The surface this nanobody covered was a mostly helical patch, mixing aromatic and aliphatic side chains with lysines and arginines, on the ArnR1-like winged helix-turn-helix domain-containing protein of Listeria fleischmannii. All structures and outcomes here were computed rather than measured, so real binding may differ.

Target sequence: MNETNKQCAYQLLMYLDKGSKITISNSKIPRVLNLYPYEAIKSILTTFVHYKFVLESFSTNEASTYYLTKRGNQLINKLNR

Starting nanobody: QVQLVQSGGGLVQAGGSLRLSCAASVRLSDIVPMGWYRQAPGKQRELVADIYDDGDTYYADSGKGRFTISRDNAKNTVYLQMNRLKPEDTAVYYCHALGVLRGFEEAWGQGTQVTVSS

Modelled complex:
């Protein structure tokens, strides 16, 4: 993972730590993440789904919602030490 | 850089067993998860088994009940015990790890051939 994507992944995890979920679409990116391309954020979320750090849930036709799993919370705790 | 060194594999008769080993160059606590993929000729690579840093495991249906993944933290090594092997298990097996304390670096082993003859 390149350096920019590593920074995006850490910011995404910090966002999930506070609210336990993220809803994202091509047209609406949370302000703390808006310096990153949508495609980069989506790629990282797809990776997190694969490793079971988040669970993808479909909330609307226009946006996807991702929830932090217990495993994702354990990852955040490991990184924060 | 996370480096993974595989050992084990080879030719075995159907019904036989093999144990694959994968040693990591970093502590296993820096890795979440570590596991095994396989790729048969003409097929896409598929997940076989994963083990997480808390010891939790996942098995793909193709090897469920026959394959066991385990870890030895002192040796920085993960094992895949494959029992009751079938010709369908013939593939190159790749160790894989996600280095979560290493900037989310993915690492792959060199691959080892497993050939199961009927």
């Amino acid at each position: 993972m390149n350096e920019t994507n590593k920074q995006c992944a850490y910011q995404l995890l910090m966002y999930l730590d506070k609210g336990s979920k993220i809803t994202i679409s091509n047209s609406k990116i949370p302000r703390v993440l808006n310096l990153y391309p949508y495609e980069a954020i989506k790629s990282i979320l797809t990776t997190f789904v694969h490793y079971k750090f988040v669970l993808e849930s479909f909330s609307t036709n226009e946006a996807s919602t991702y929830y932090l799993t217990k495993r994702g919370n354990q990852l955040i705790n490991k990184l924060n030490r | 850089q996370v480096q993974l060194v595989q050992s084990g594999g080879g030719l075995v008769q159907a019904g036989g067993s093999l144990r694959l080993s994968c040693a990591a160059s970093v502590r296993l606590s820096d890795i979440v998860p570590m596991g095994w993929y396989r790729q048969a000729p003409g097929k896409q690579r598929e997940l076989v088994a994963d083990i997480y840093d808390d010891g939790d495991t996942y098995y793909a249906d193709s090897g469920k009940g026959r394959f066991t993944i385990s870890r030895d933290n002192a040796k920085n090594t993960v094992y895949l015990q494959m029992n009751r092997l079938k010709p369908e298990d013939t593939a190159v097996y790749y160790c894989h790890a996600l280095g979560v304390l290493r900037g989310f670096e993915e690492a792959w082993g060199q691959g080892t051939q497993v050939t199961v003859s009927s």

Numbering runs sequentially along each chain, without an antibody scheme. In the starting model, the binder's Pro33, Tyr52, His96, Leu98 and Glu106 gathered around the target's Tyr51. Binder Asp53 and Asp56 formed salt bridges with target Lys78 and Arg71, while CDR3 supplied hydrophobic packing.

The first variant was Y52L, in CDR2, and on this prediction it made binding much weaker. Tyr52 had hydrogen-bonded to the backbone of target Tyr51 and lain against target Arg71. Leucine has neither the hydroxyl nor the flat ring, which may be why the complex could no longer be placed reliably.

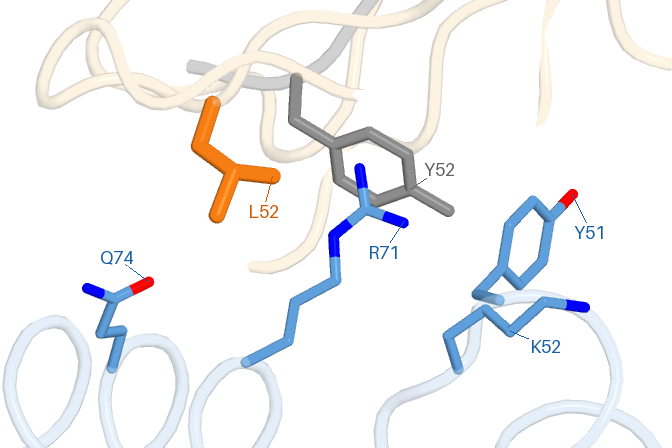
Y52L near target Tyr51 and Arg71, with the old side chain gray, the new one orange and target residues blue. Dashes in these pictures mark polar contacts in a single prediction; only those that persist from model to model count as bonds in the text.

With Y52D instead, the binder was expected to hold the target far less strongly, again without a dependable pose. An acid beside target Arg71 sounds attractive, but short aspartate probably could not replace the tyrosine's reach and packing.

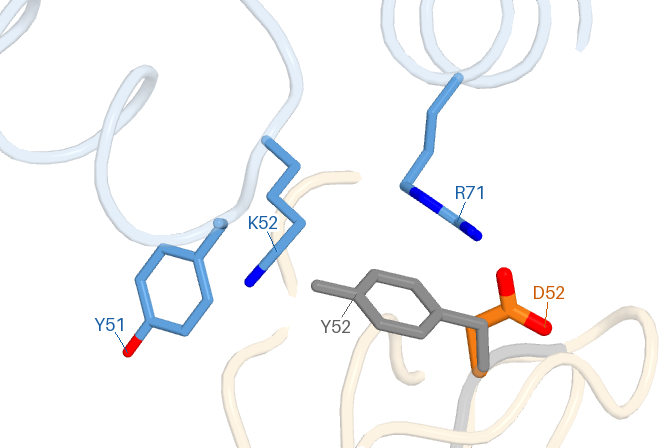
Y52D overlaid on the earlier pose, with target Tyr51, Lys52 and Arg71.

Where L101R was made in CDR3, predicted affinity fell steeply. Leu101 had rested against target Lys78, and the arginine variant found no convincing arrangement. Bringing a positive charge up to that lysine was a plausible cause.

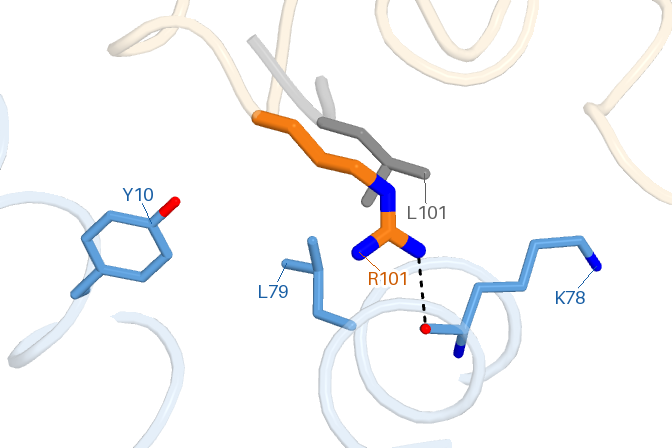
L101R with target Tyr10, Lys78 and Leu79.

Y52D+F104V made modelled binding much weaker and left the docking uncertain. The second mutation removed a CDR3 ring that had covered target Met1, Ala9 and Tyr10. Since Y52D was already very damaging alone, the valine's own effect could not be read.

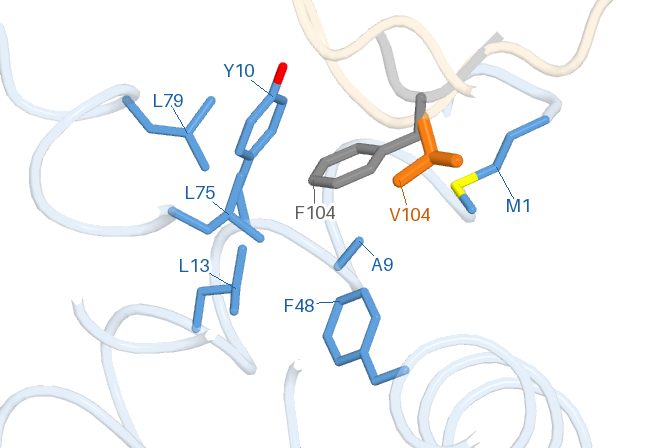
F104V overlaid on the earlier pose, with target Met1, Ala9, Tyr10 and their neighbours.

Given S29E in CDR1, the binder was predicted to bind less strongly. Ser29 had hydrogen-bonded to target Lys78 through its backbone, which glutamate could in principle also do. No trustworthy pose emerged, and the contacts did not explain the loss.

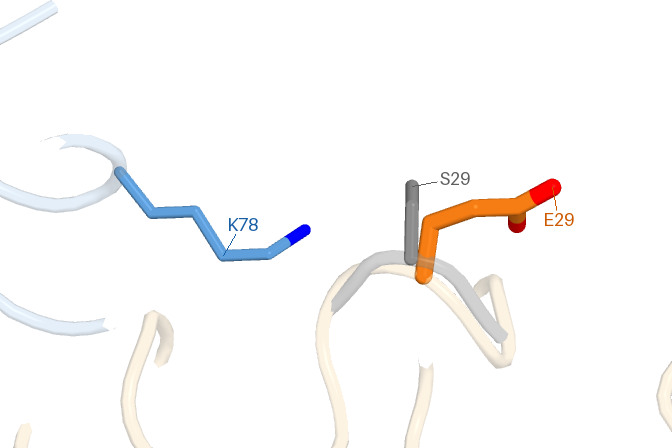
S29E beside target Lys78.

With D56F+F104Y, computed affinity dropped sharply. D56F removed the acid that had paired with target Arg71, while F104Y added a hydroxyl to a ring in largely hydrophobic surroundings. Either could have hurt, and the complex was too uncertain to suggest which.

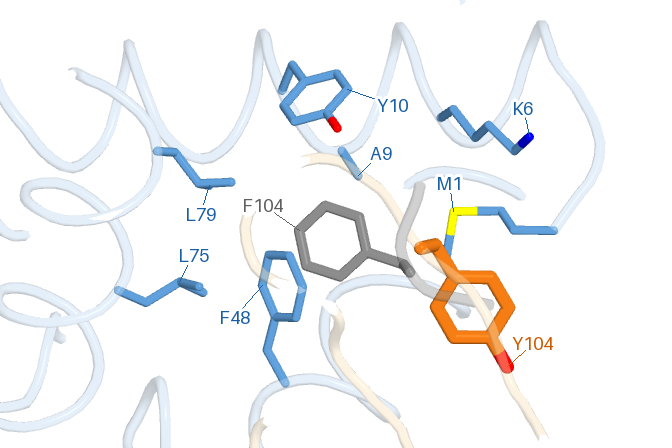
F104Y overlaid on the earlier pose, among target residues including Met1, Ala9 and Phe48.

Y58R, in CDR2, made predicted binding much stronger. Tyr58 had made no consistent contact, whereas the arginine hydrogen-bonded to the backbone of target His50 and lay along target Lys52 and Arg71. Binder Leu101 also picked up target Leu79. A long, flexible donor reaching the backbone apparently outweighed the like charge of nearby Arg71. This variant became the running best.

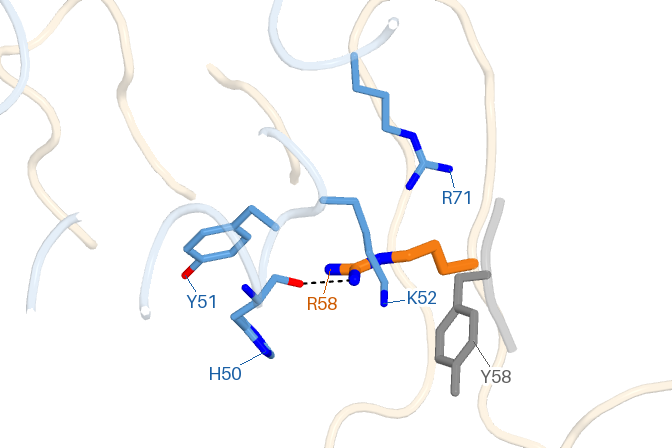
Y58R with target His50, Tyr51, Lys52 and Arg71.

When R102G+G103S was added to it, the binder was expected to bind far less strongly. Position 102 had no stable contact before or after, and position 103 went from grazing target Met1 and Lys6 to grazing Leu79. Elsewhere, binder Val100 gained target Lys78 and binder Phe104 gained target Phe48, but binder Arg58 and Leu101 lost their packing against target Arg71 and Lys78, respectively. A shift in CDR3 shape seemed a likelier cause than any direct contact of the mutated residues.

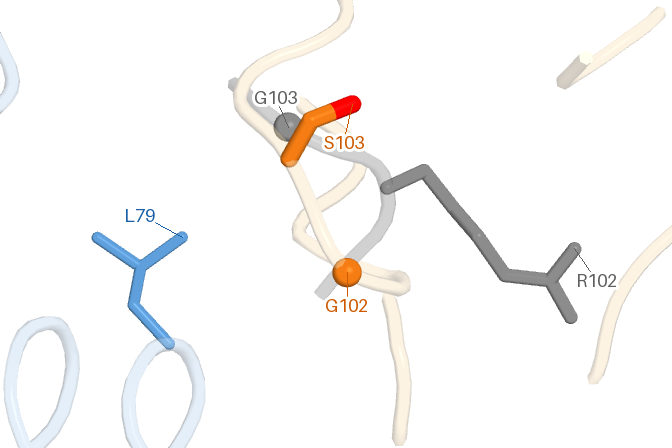
R102G+G103S near target Leu79, with the old binder overlaid on the new pose.

Where S29D+G103W was made, modelled affinity fell a long way. Asp29 kept the backbone hydrogen bond to target Lys78, Trp103 settled against target Lys6 and Tyr10, and binder Asp54 gained a salt bridge to target Arg71 as binder Arg58 lost touch with it. These contacts looked reasonable and did not account for the drop.

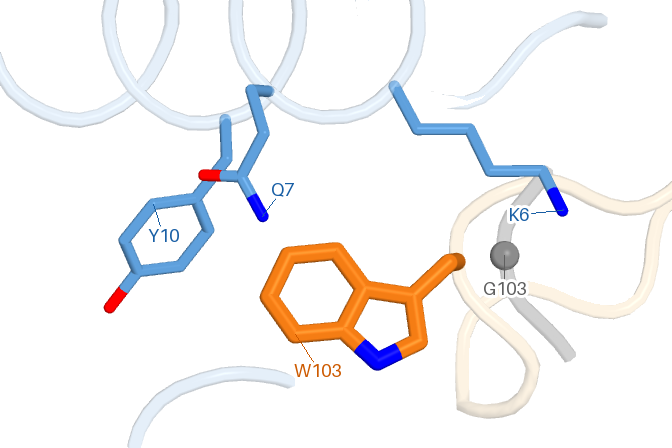
G103W with target Lys6, Gln7 and Tyr10.

On this prediction, F104N made binding much weaker. In the running best, Phe104 had sat among target Met1, Ala9, Leu75 and Leu79. A small polar amide presumably filled that greasy site poorly, and no reliable complex resulted.

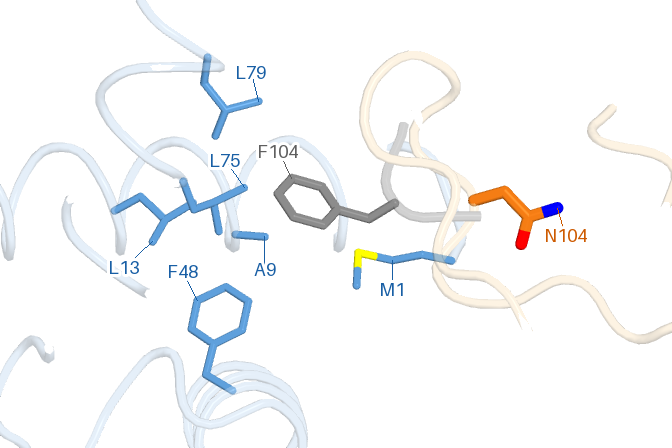
F104N overlaid on the earlier pose, with target Met1, Ala9, Leu75 and Leu79.

Carrying P33K+D53T+L98Y+L101E, the binder was predicted to bind far less strongly, and its placement became doubtful. Pro33 and Leu98 had both touched target Tyr51, with Leu98 also meeting target Phe53, so a charge and a bulkier ring may have crowded those aromatics. D53T removed the acid paired with target Lys78, and L101E put a charge where leucine had met target Lys78 and Leu79. No single mutation could be blamed.

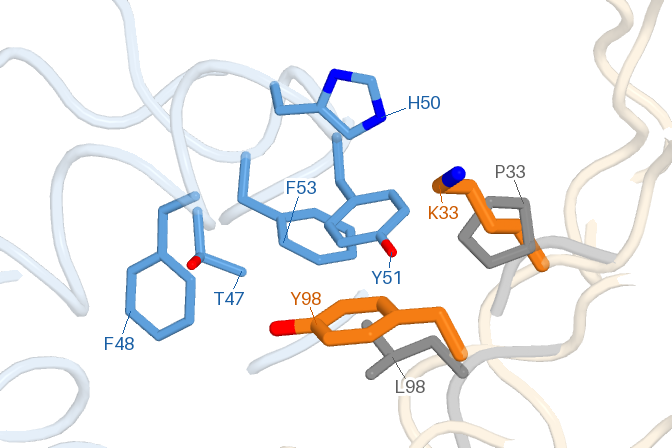
L98Y and P33K overlaid on the earlier pose, around target His50, Tyr51 and Phe53.

With H96R+L98V+R102G+E106L, all in CDR3, computed affinity climbed. Arg96 kept a hydrogen bond to target Tyr51, the smaller Val98 still met target Tyr51 and Phe53, and Gly102 made no lasting contact. Leu106 traded glutamate's hydrogen bond to Tyr51 for packing against target Met1 and Thr47.

CDR1 adjusted too: binder Asp30 paired with target Arg81, Pro33 reached target Phe53, and Val32 moved from target Lys78 to Leu75. Broader hydrophobic coverage may have helped, though the credit belonged to the set. All four mutations joined Y58R in the running best.

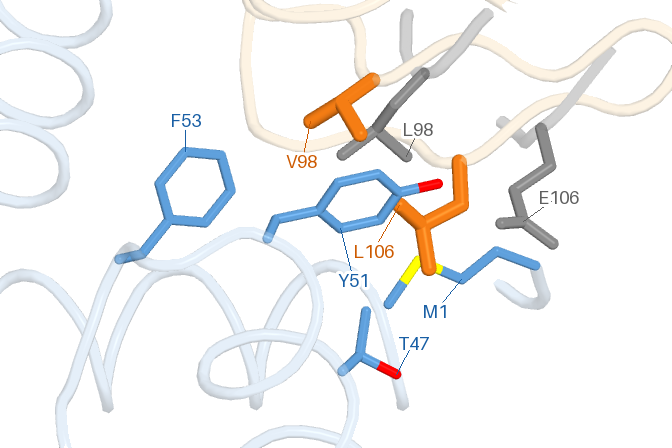
L98V and E106L with target Met1, Thr47, Tyr51 and Phe53.

V100Q+L106I made predicted binding much weaker, with no well-defined pose. Val100 had nestled against target Leu75, Lys78 and Leu79, where a polar glutamine might fit badly. Isoleucine also changed the shape facing target Met1 and Thr47, so the two effects were entangled.

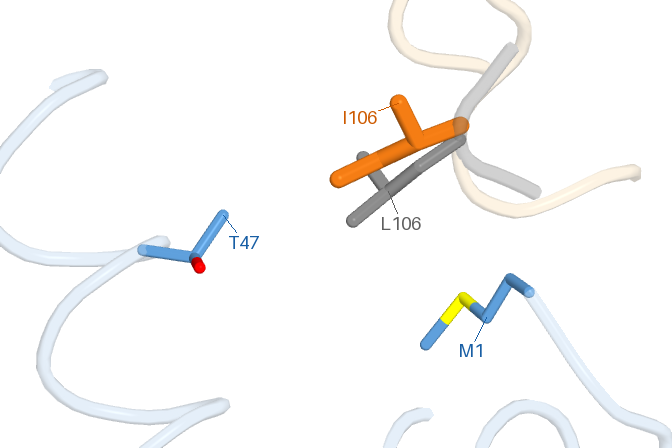
L106I overlaid on the earlier pose, with target Met1 and Thr47.

With V100M alone, the binder was expected to bind less strongly. Methionine met the same target residues as valine, but binder Arg96 exchanged its hydrogen bond to target Tyr51 for packing, and binder Val98 lost target Phe53. The longer side chain may have nudged CDR3 out of its fit against those aromatics.

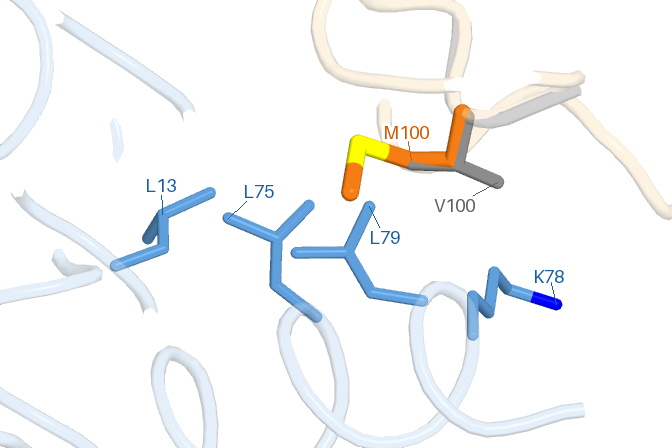
V100M with target Leu13, Leu75, Lys78 and Leu79.

Where P33V+G103S was made, modelled affinity rose. Val33 kept proline's contact with target Tyr51 but not Phe53, and Ser103 only brushed target Lys6 and Leu79. The clearest gain was indirect, a salt bridge from binder Glu105 to target Lys6, perhaps reflecting altered loop geometry. Both mutations were carried forward. The running best now contained R102G+G103S, a pair that had fared badly earlier, so their effect seemed to depend on the surrounding sequence.

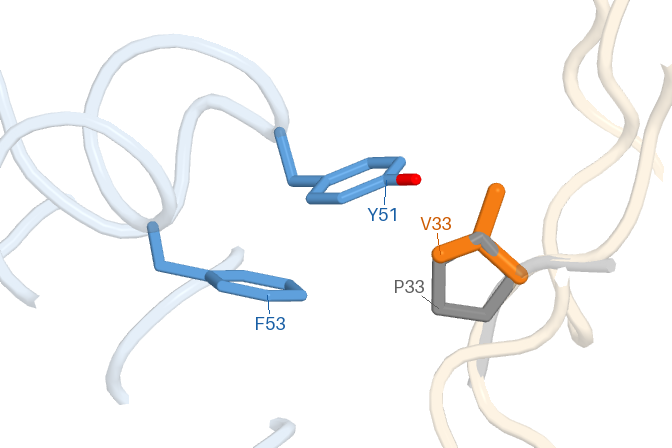
P33V with target Tyr51 and Phe53.

L106I on its own made predicted binding weaker. Isoleucine kept target Met1 but lost Thr47, and binder Val100 came away from target Lys78 and Leu79. New packing elsewhere, including binder Leu101 against target Arg81, did not compensate. Branching closer to the backbone apparently suited this site less well.

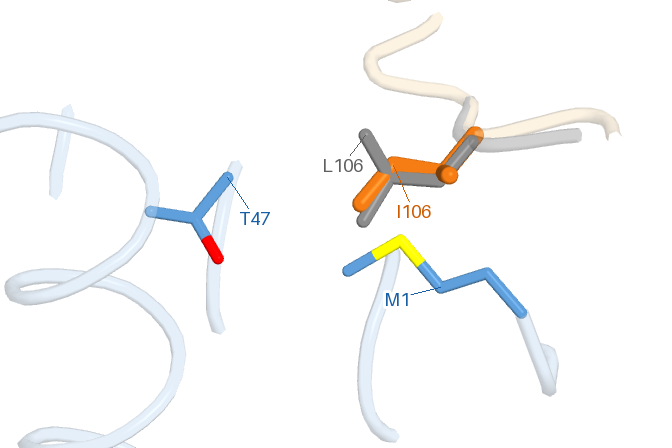
L106I with target Met1 and Thr47.

The best design overall was therefore P33V+Y58R+H96R+L98V+R102G+G103S+E106L. It was predicted to bind far more strongly than the starting nanobody, with a confidently modelled interface.

Final sequence: QVQLVQSGGGLVQAGGSLRLSCAASVRLSDIVVMGWYRQAPGKQRELVADIYDDGDTRYADSGKGRFTISRDNAKNTVYLQMNRLKPEDTAVYYCRAVGVLGSFELAWGQGTQVTVSS

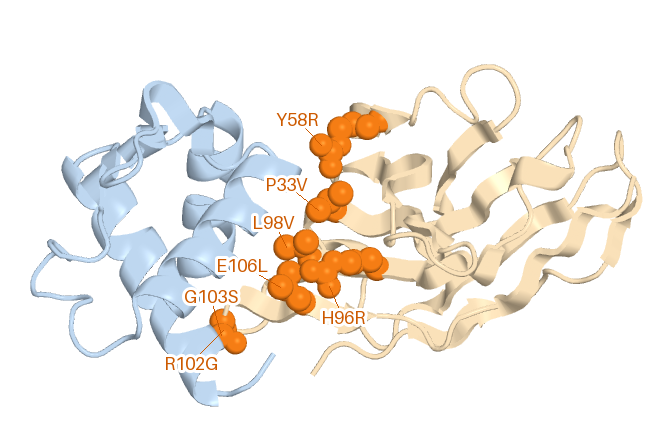
The final complex, with the target pale blue, the binder pale orange and side chains that differ from the start as orange spheres.

For this target, the predictions favored a polar CDR2 and a closely fitted, hydrophobic CDR3. In CDR2, that meant Tyr52 and Arg58 reaching the backbone of target Tyr51 and His50, with aspartates at 53, 54 and 56 facing target Lys78 and Arg71. In CDR3, it meant phenylalanine at 104 for the site lined by target Met1, Ala9, Leu13, Phe48 and Leu75, compact valine at 100, and leucine over isoleucine at 106. Small hydrophobic residues at binder positions 33 and 98 sat well against target Tyr51, and binder Glu105 paired with target Lys6, though none of these was tested alone.

The predictions argued against replacing binder Tyr52 with leucine or aspartate, making 104 small and polar, lengthening 100, or putting a positive charge at 101. Nor did they reward simply adding acids near the target's basic residues: every variant that placed one at binder position 29, 52 or 101 lost ground.